# Tuning a nanobody against 4-oxalocrotonate tautomerase

The target was 4-oxalocrotonate tautomerase from Pseudomonadota: MPLVRIDLRKGKDAAFRRDVGKAVYEAMLSVGVPKDDRFQVISEHDAGNFLFDPDYLGIHRSDDLVIVQITWNEGRTLEQKKALYKAIAGGLSALGVRPEDVFINLVEVKKENWSFGNGVAQYAS

The starting nanobody was: EVQLVESGGGVVQPGGSLRLSCAASGFTISSYFMYWYRQAAGIERELIASIGPSGYKYYVDSVKGRFTISRDNSENTMYLQMNSLRAEDTGLYYCAKWLAFELPSPSLSLSEYYVWGQGTLVTVSS

Predicted structure:
């Protein structure tokens, strides 16, 4: 079960934001995330609240930077993670987001670290 | 099975117009990202326009303002209206859909993640 956070600068319309979310979802399906497992929070930020190094590791970023953080259960291989990074960057590039502006972070958690509601650990009961 | 069939290519003079069609079968076109790519002789396919399920449209700079991507969900068909055509627009035009349900491999190129039509030739000659 993945939880996705997508952070970007204000100035994009609702169709762009929804299609960014859809592109990330489609990329996750391609690496075996179950169909309809989709939890996404998409956040827009003023310039003063969206700070980044424009040249970290020699990768030049613009104000079109999209930060994608995915929290999911541990157990995927490095090759699956690399495939996911490529699929996300490819999907967003078709929306006009340069690959240099796609920033991805994976957060792996144990199944016991989820409570989907009712104060219950559904994966640990 | 997923299939894409392009049509509407032809020979046109500079400044002219063409409308390309991409008939889709085996899936609902409005639920997916759809793409137009162009291939000039001797180079790889390049993305020129896309339309997302929520209606966001993207165009590369070289066609922005001249080309319009659209779809008709009742006909399950995507279109590319091409106006003010130039010699550099000559090439084979493909529509594409991303293969969302297959596991990608890091060794695959991004073009291998798509289902492609057969292409339709556009020739702009003076």
């Amino acid at each position: 079960m993945p939880l996705v956070r997508i952070d970007l600068r204000k100035g994009k319309d609702a169709a762009f934001r929804r299609d960014v979310g859809k592109a990330v979802y489609e990329a996750m399906l391609s690496v075996g995330v179950p169909k309809d497992d989709r939890f996404q929070v998409i956040s827009e930020h003023d310039a003063g609240n969206f700070l980044f190094d424009p040249d970290y590791l020699g990768i030049h970023r613009s104000d079109d930077l999209v930060i994608v953080q995915i929290t999911w259960n541990e157990g995927r291989t490095l090759e699956q993670k690399k495939a996911l990074y490529k699929a996300i960057a490819g999907g967003l590039s078709a929306l006009g987001v340069r690959p240099e502006d796609v920033f991805i972070n994976l957060v792996e958690v144990k199944k016991e670290n989820w409570s989907f509601g009712n104060g219950v650990a559904q994966y640990a009961s | 099975e997923v299939q894409l069939v392009e049509s509407g290519g032809g020979v046109v003079q500079p400044g002219g117009s063409l409308r390309l069609s991409c008939a889709a079968s085996g899936f609902t076109i409005s639920s997916y990202f759809m793409y137009w790519y162009r291939q000039a002789a001797g180079i790889e396919r390049e993305l020129i326009a896309s339309i997302g399920p929520s209606g966001y449209k993207y165009y590369v700079d070289s066609v922005k303002g001249r080309f319009t991507i659209s779809r008709d969900n009742s006909e399950n068909t995507m279109y590319l209206q091409m106006n003010s055509l130039r010699a550099e627009d000559t090439g084979l035009y493909y529509c594409a859909k991303w293969l969302a349900f297959e596991l990608p491999s890091p060794s695959l190129s991004l073009s291998e993640y798509y289902v492609w039509g057969q292409g339709t030739l556009v020739t702009v000659s003076s």

The site was mostly helical, spanning target residues Ala15 to Val31 and Ala83 to Gly96. Of the nanobody's three binding loops, CDR1 and CDR2 covered the area around target Asp19 and Leu95, while the long CDR3 reached toward target Ser30 and Lys86. Residues are numbered sequentially along each chain, without an antibody numbering scheme.

All structures and binding effects here were computed, and only experiments could confirm them. Each variant was built on, and compared with, the best design so far, called the current lead.

## The aromatic side chains of CDR3 and CDR2

Changing tryptophan 98 to phenylalanine in CDR3 left predicted affinity about the same. The tryptophan had rested against target Ser30 and Ala87, whereas the smaller ring lay against target Glu26, and the backbone of binder Leu108 lost its hydrogen bond to target Lys86. The new contact may have offset the losses. The starting design remained the current lead.

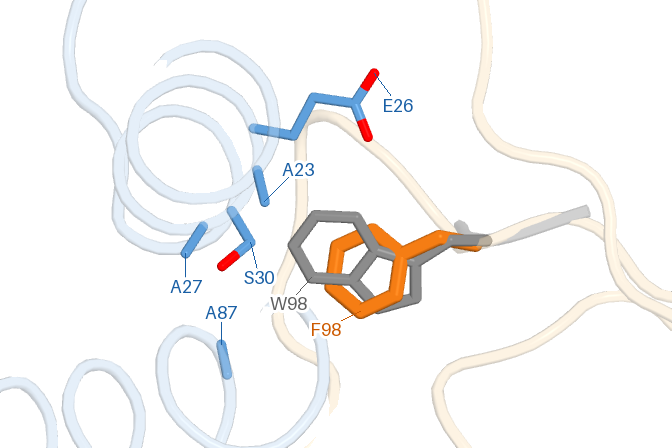
Tryptophan 98 to phenylalanine near target Glu26, Ser30 and Ala87, with the old side chain gray, the new one orange and target residues blue. Dashes in these pictures mark polar contacts in a single prediction; the description keeps to bonds found in a majority of the models.

The next variant combined tyrosine 56 to arginine, serine 107 to tryptophan and leucine 108 to tryptophan, and it ranked far lower. In CDR2, Tyr56 had covered target Ala15, Phe16, Asp19 and Leu95. In CDR3, Ser107 had made no lasting contact, and Leu108 had bonded to target Lys86 through its backbone. The variant could not be placed reliably on the target, and this result alone could not separate the three changes.

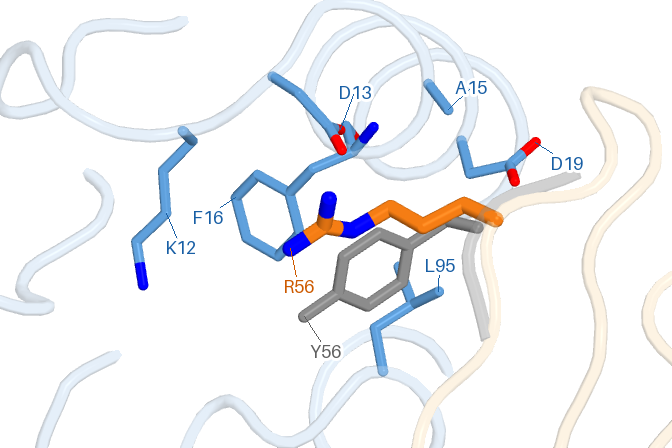
Tyrosine 56 to arginine, overlaid on the earlier pose beside target Ala15, Phe16, Asp19 and Leu95.

With tyrosine 58 changed to lysine in CDR2, the nanobody was predicted to bind much more weakly. The ring had lain against target Leu95 and Gly96, where a helix gave way to a loop, and its replacement left no dependable binding mode. A flexible, charged chain was probably a poor substitute on this uncharged patch.

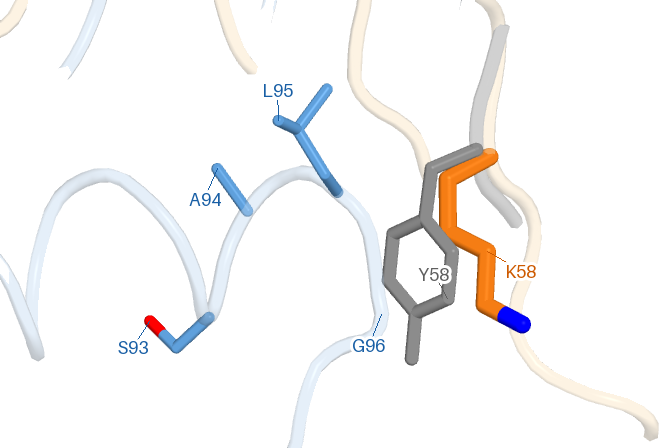
Tyrosine 58 to lysine beside target Ala94, Leu95 and Gly96.

Changing tyrosine 114 to methionine in CDR3 made little difference to the ranking, and it was not kept. The tyrosine had only grazed target Gly90, and methionine found no consistent partner. Elsewhere, binder Pro106 gained contact with target Lys82, while binder Leu103 lost its backbone hydrogen bond to target Ser30 and its contact with Val31. Position 114 appeared to be peripheral.

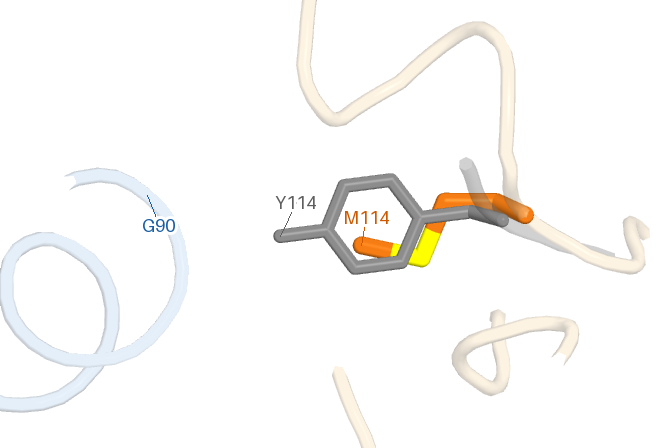
Tyrosine 114 to methionine near target Gly90.

## The patch around target Asp19

The calculation strongly disfavored changing tyrosine 56 to isoleucine. Besides spanning target Ala15, Phe16 and Leu95, the tyrosine had leaned on target Asp19 and hydrogen-bonded to it through the backbone. With isoleucine, the nanobody's position became uncertain. Hydrophobic character alone was apparently insufficient, perhaps because a short, branched chain could not cover the same surface.

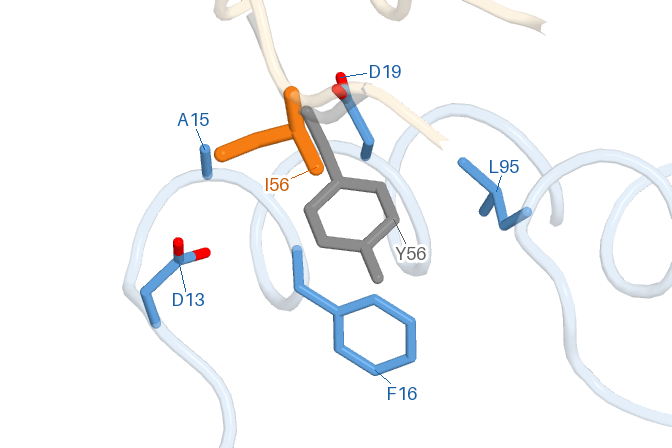
Tyrosine 56 to isoleucine, superimposed on the earlier pose near target Ala15, Phe16, Asp19 and Leu95.

Changing tyrosine 56 to methionine also gave much lower predicted affinity. Methionine offered more reach and flexibility than isoleucine, yet no convincing complex emerged. That suggested the surface between target Phe16 and Leu95 suited the broad, flat shape of a ring.

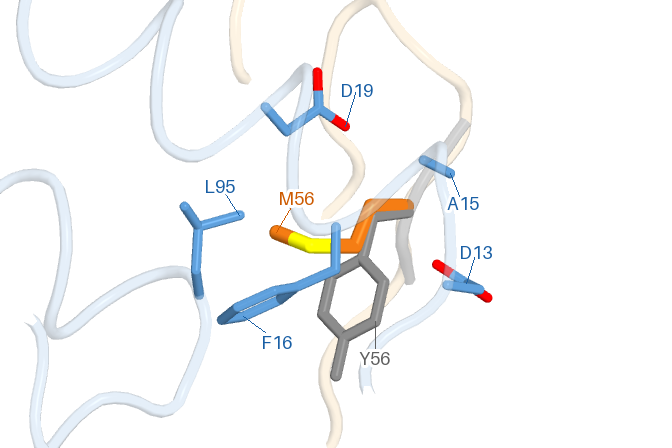
Tyrosine 56 to methionine, laid onto the earlier pose near target Ala15, Phe16, Asp19 and Leu95.

In CDR1, the change of phenylalanine 33 to tryptophan ranked far below the current lead. The phenylalanine had nestled among target Asp19, Lys22, Ala23 and Leu95, bridging both stretches of the site. The variant had no well-defined placement, plausibly because the larger double ring did not fit that space.

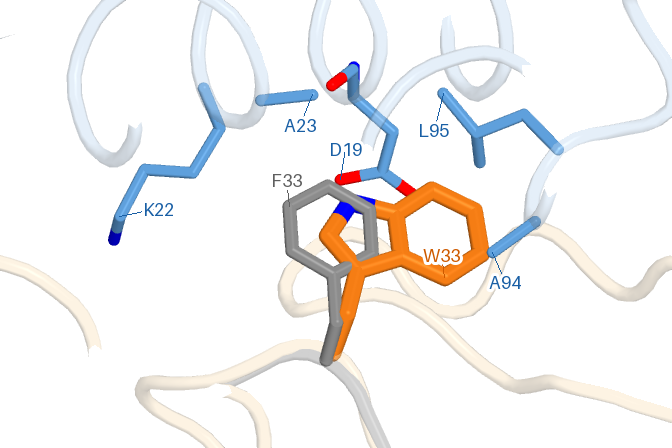
Phenylalanine 33 to tryptophan, overlaid on the earlier pose among target Asp19, Lys22, Ala23 and Leu95.

Tyrosine 56 to arginine, now made alone, was predicted to weaken binding greatly. Arginine might have been expected to pair with target Asp19, but no reliable arrangement replaced the tyrosine's contacts. This change was therefore enough to cause a large drop without the two tryptophans that had accompanied it earlier. As with isoleucine and methionine, losing the ring was the simplest explanation.

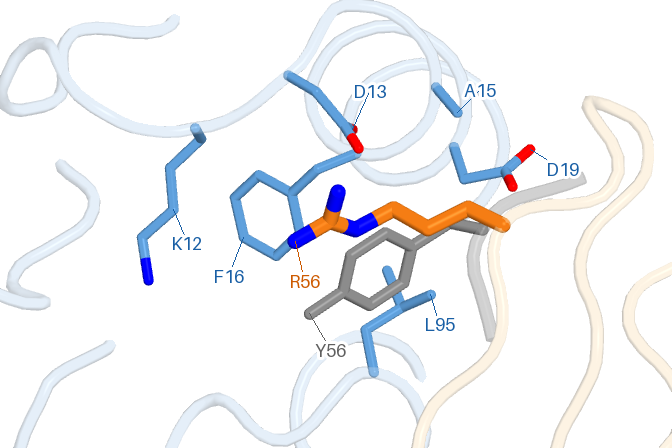
Tyrosine 56 to arginine, laid onto the earlier pose near target Asp13, Phe16, Asp19 and Leu95.

A variant carrying proline 53 to leucine, glycine 55 to leucine and phenylalanine 101 to proline was heavily disfavored. In CDR2, Pro53 had pressed against target Lys22, and Gly55 had skimmed target Ala15 and Asp19. In CDR3, Phe101 had rested on target Leu29. The variant's binding geometry was unresolved. Proline restricts a backbone and glycine frees it, so any of these changes could have reshaped a loop.

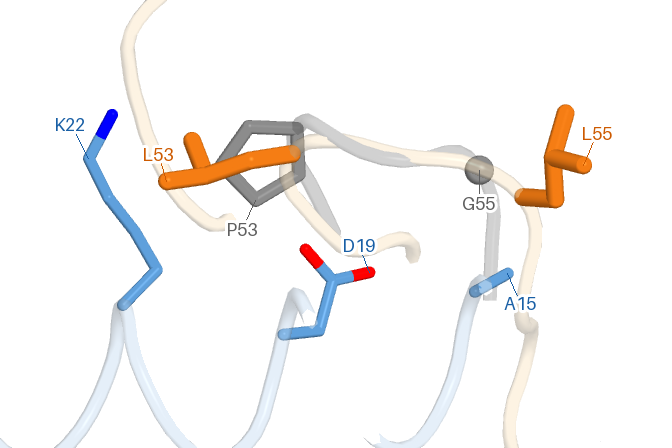
Proline 53 to leucine and glycine 55 to leucine, superimposed on the earlier pose near target Ala15, Asp19 and Lys22.

Predicted affinity fell sharply when serine 54 was changed to lysine. This CDR2 serine had hydrogen-bonded to target Asp19 through both its backbone and its hydroxyl, and the lysine variant could not be positioned with any certainty. An opposite charge on a long chain apparently could not replace short, precisely aimed hydrogen bonds. The starting design was still the current lead.

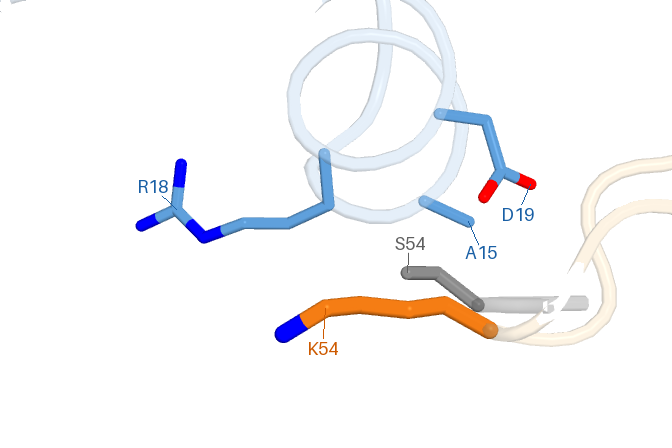
Serine 54 to lysine, overlaid on the earlier pose beside target Ala15, Arg18 and Asp19.

## Around target Ser30 and Gly96

Changing proline 104 to leucine in CDR3 gave a nanobody predicted to bind more tightly, and it became the current lead. Proline had touched target Ser30, Val31 and Ala83. Leucine kept only the contact with Ser30, but added a hydrogen bond between its own backbone and that residue's. Unlike proline, leucine has a backbone NH to donate, so the benefit may have come more from the main chain than from the side chain.

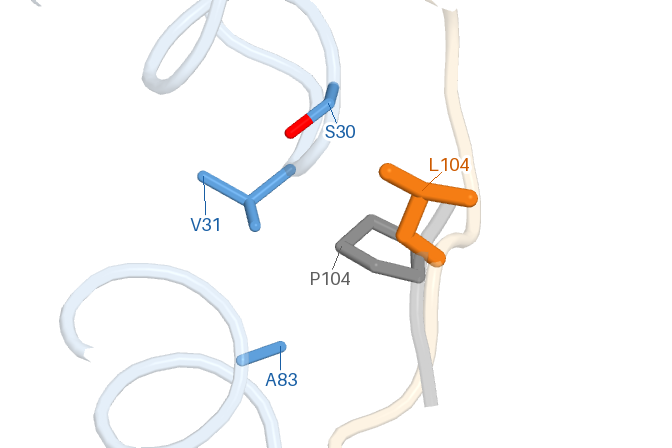
Proline 104 to leucine near target Ser30, Val31 and Ala83.

Together, serine 31 to aspartate, leucine 103 to isoleucine and serine 109 to proline ranked higher, and all three were carried forward. In CDR1, position 31 went from brushing target Glu26 to brushing Lys22 as well. In CDR3, position 103 added a faint contact with target Gly32 to one with Ser30, and position 109 stayed at the fringe of target Lys86. Aspartate may have attracted Lys22, and proline may have stiffened the loop, but such light contacts did not explain the gain or single out its source.

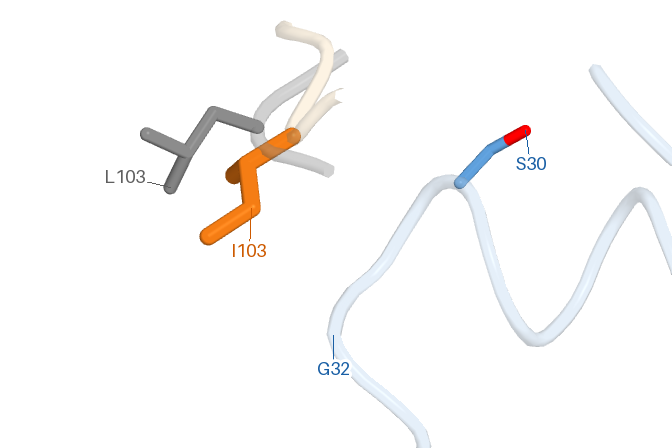
Leucine 103 to isoleucine beside target Ser30 and Gly32.

Tyrosine 58 to lysine was tried again on this new lead, and predicted affinity was much lower. This time the lysine could be placed, touching target Leu95 and Gly96 as the tyrosine had, while binder Pro106 lost contact with target Glu79. Reaching the same neighbors was evidently not enough, and both lysine variants pointed to a preference for the flat, uncharged ring.

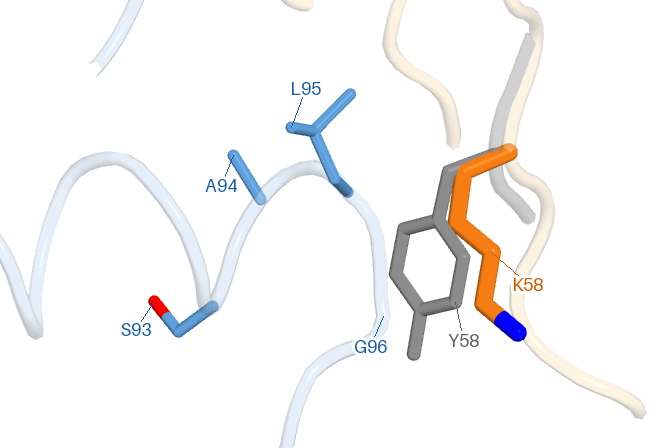
Tyrosine 58 to lysine alongside target Ser93, Ala94, Leu95 and Gly96.

The calculation was indifferent to changing glutamate 102 to phenylalanine in CDR3, so glutamate stayed. It had made only glancing contact with target Ser30, and the ring skimmed target Leu29 through Gly32 without settling in. Binder Gly55 gained a backbone hydrogen bond to target Asp19, while binder Ser54 lost contact with target Arg18. The extra hydrophobic surface probably counted for little without a close fit.

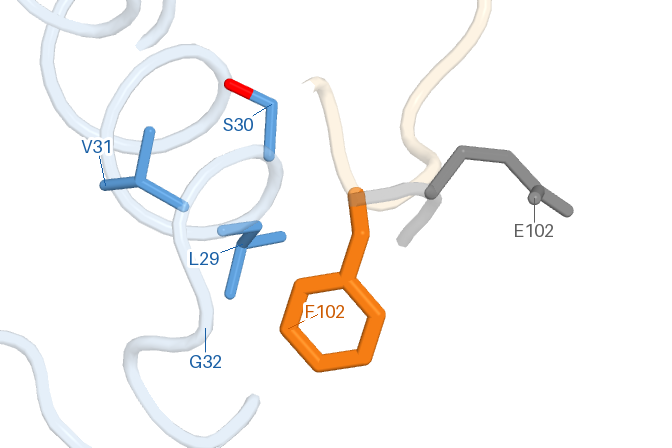
Glutamate 102 to phenylalanine near target Leu29, Ser30, Val31 and Gly32.

## Along the target helix from Lys86 to Ala94

The variant changing tyrosine 113 to glutamine was predicted to bind far more weakly. In the current lead, this CDR3 tyrosine lay against target Lys86 and Ala87, whereas glutamine held no stable contact. Binder Trp98 also lost target Ala87, and binder Pro106 lost target Glu79 and Lys82. These wider losses suggested that the ring helped brace CDR3 against the helix.

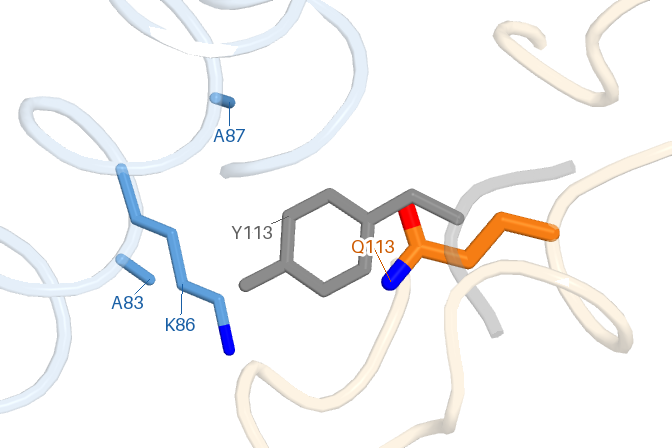
Tyrosine 113 to glutamine beside target Ala83, Lys86 and Ala87.

Changing serine 50 to glutamate in CDR2 sent the design far down the ranking. The serine's hydroxyl had hydrogen-bonded to the backbone of target Ala94, and the variant yielded no trustworthy complex. Glutamate, larger and normally unable to donate a hydrogen bond from its side chain, probably both crowded the spot and left that backbone without a partner.

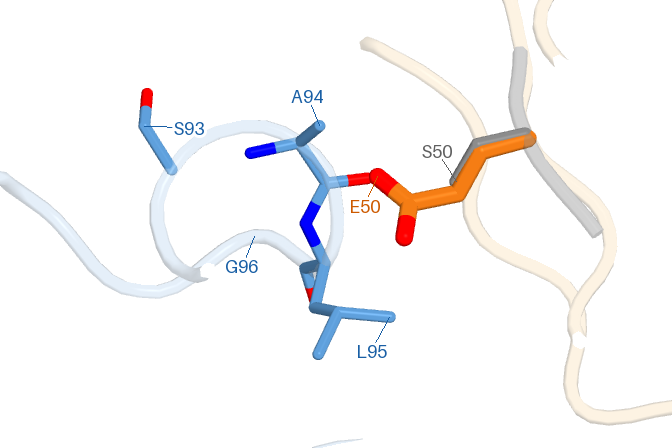
Serine 50 to glutamate, laid onto the earlier pose near target Ser93, Ala94 and Leu95.

## Along the target helix from Ala15 to Glu26

Predicted affinity rose with the change of phenylalanine 33 to methionine, which joined the current lead. Methionine kept the contacts with target Asp19, Lys22, Glu26 and Leu95, gave up Ala23, and added a hydrogen bond from its backbone to Glu26. In CDR2, Ser54 now touched target Ala15, the Gly55 backbone bonded to target Asp19, and Tyr58 reached target Ala94. In CDR3, Leu110 lost target Gly90 and Tyr113 lost target Lys86. Given the earlier tryptophan result, a slimmer, more adaptable chain may have let CDR2 settle closer.

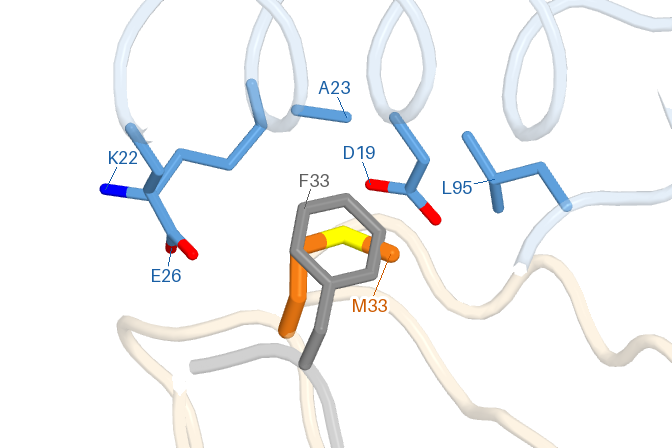
Phenylalanine 33 to methionine among target Asp19, Lys22, Ala23, Glu26 and Leu95.

Changing serine 54 to threonine was strongly disfavored by the calculation. Serine had sat against target Ala15 while its backbone and hydroxyl bonded to target Asp19. Threonine retained a hydroxyl and added only a methyl group, yet the nanobody no longer had a clear position on the target. Together with the lysine result, this suggested there was little room for anything larger than serine.

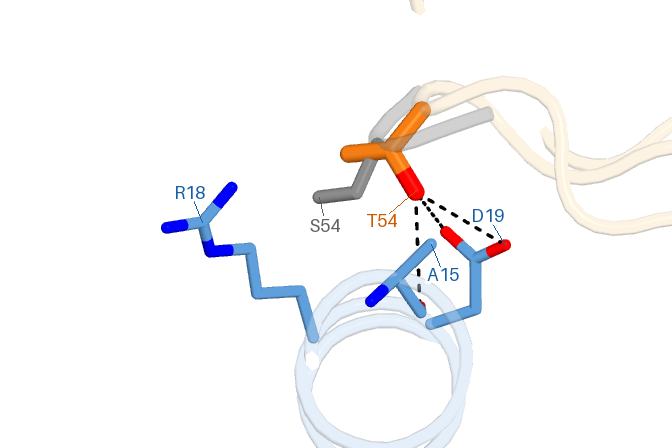
Serine 54 to threonine, overlaid on the earlier pose beside target Ala15, Arg18 and Asp19.

## The interface as a whole

The best design overall ranked far above the start in the calculation. It carried serine 31 to aspartate, phenylalanine 33 to methionine, leucine 103 to isoleucine, proline 104 to leucine and serine 109 to proline.

Its sequence was: EVQLVESGGGVVQPGGSLRLSCAASGFTISDYMMYWYRQAAGIERELIASIGPSGYKYYVDSVKGRFTISRDNSENTMYLQMNSLRAEDTGLYYCAKWLAFEILSPSLPLSEYYVWGQGTLVTVSS

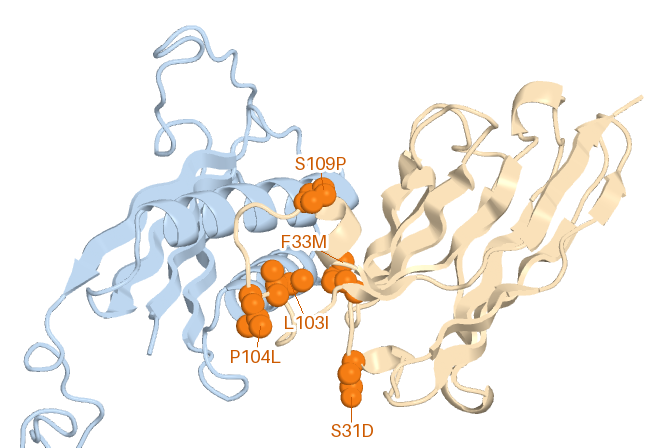
The final complex, with the target pale blue, the binder pale orange and the side chains that differ from the start as orange spheres.

The predictions favored a binder that held target Asp19 with closely fitted hydrogen bonds, from the backbone of residues 54 to 56 and the hydroxyl of Ser54. They favored another small hydroxyl at binder position 50 for the backbone of target Ala94, a residue also touched by binder Tyr35 and Leu47. Around target Leu95, they preferred tyrosine rings at binder positions 56 and 58 and a flexible hydrophobic methionine at 33.

In CDR3, the calculation favored a ring at 113 against target Ala87 and accepted either tryptophan or phenylalanine at 98. It preferred leucine to proline at 104, although that residue's backbone bond was not among the final design's contacts. Binder positions 102 and 114 tolerated the replacements tried, with no clear gain.

The changes to avoid, by these predictions, were added bulk at binder positions 33, 50 and 54, and loss of the rings at 56, 58 and 113. Long, positively charged side chains at 54 or 56 were disfavored even beside the negative charge of target Asp19. In the models, this target rewarded close fit, with small hydrogen-bonding residues in the tight spots and flat rings over the surfaces beside them.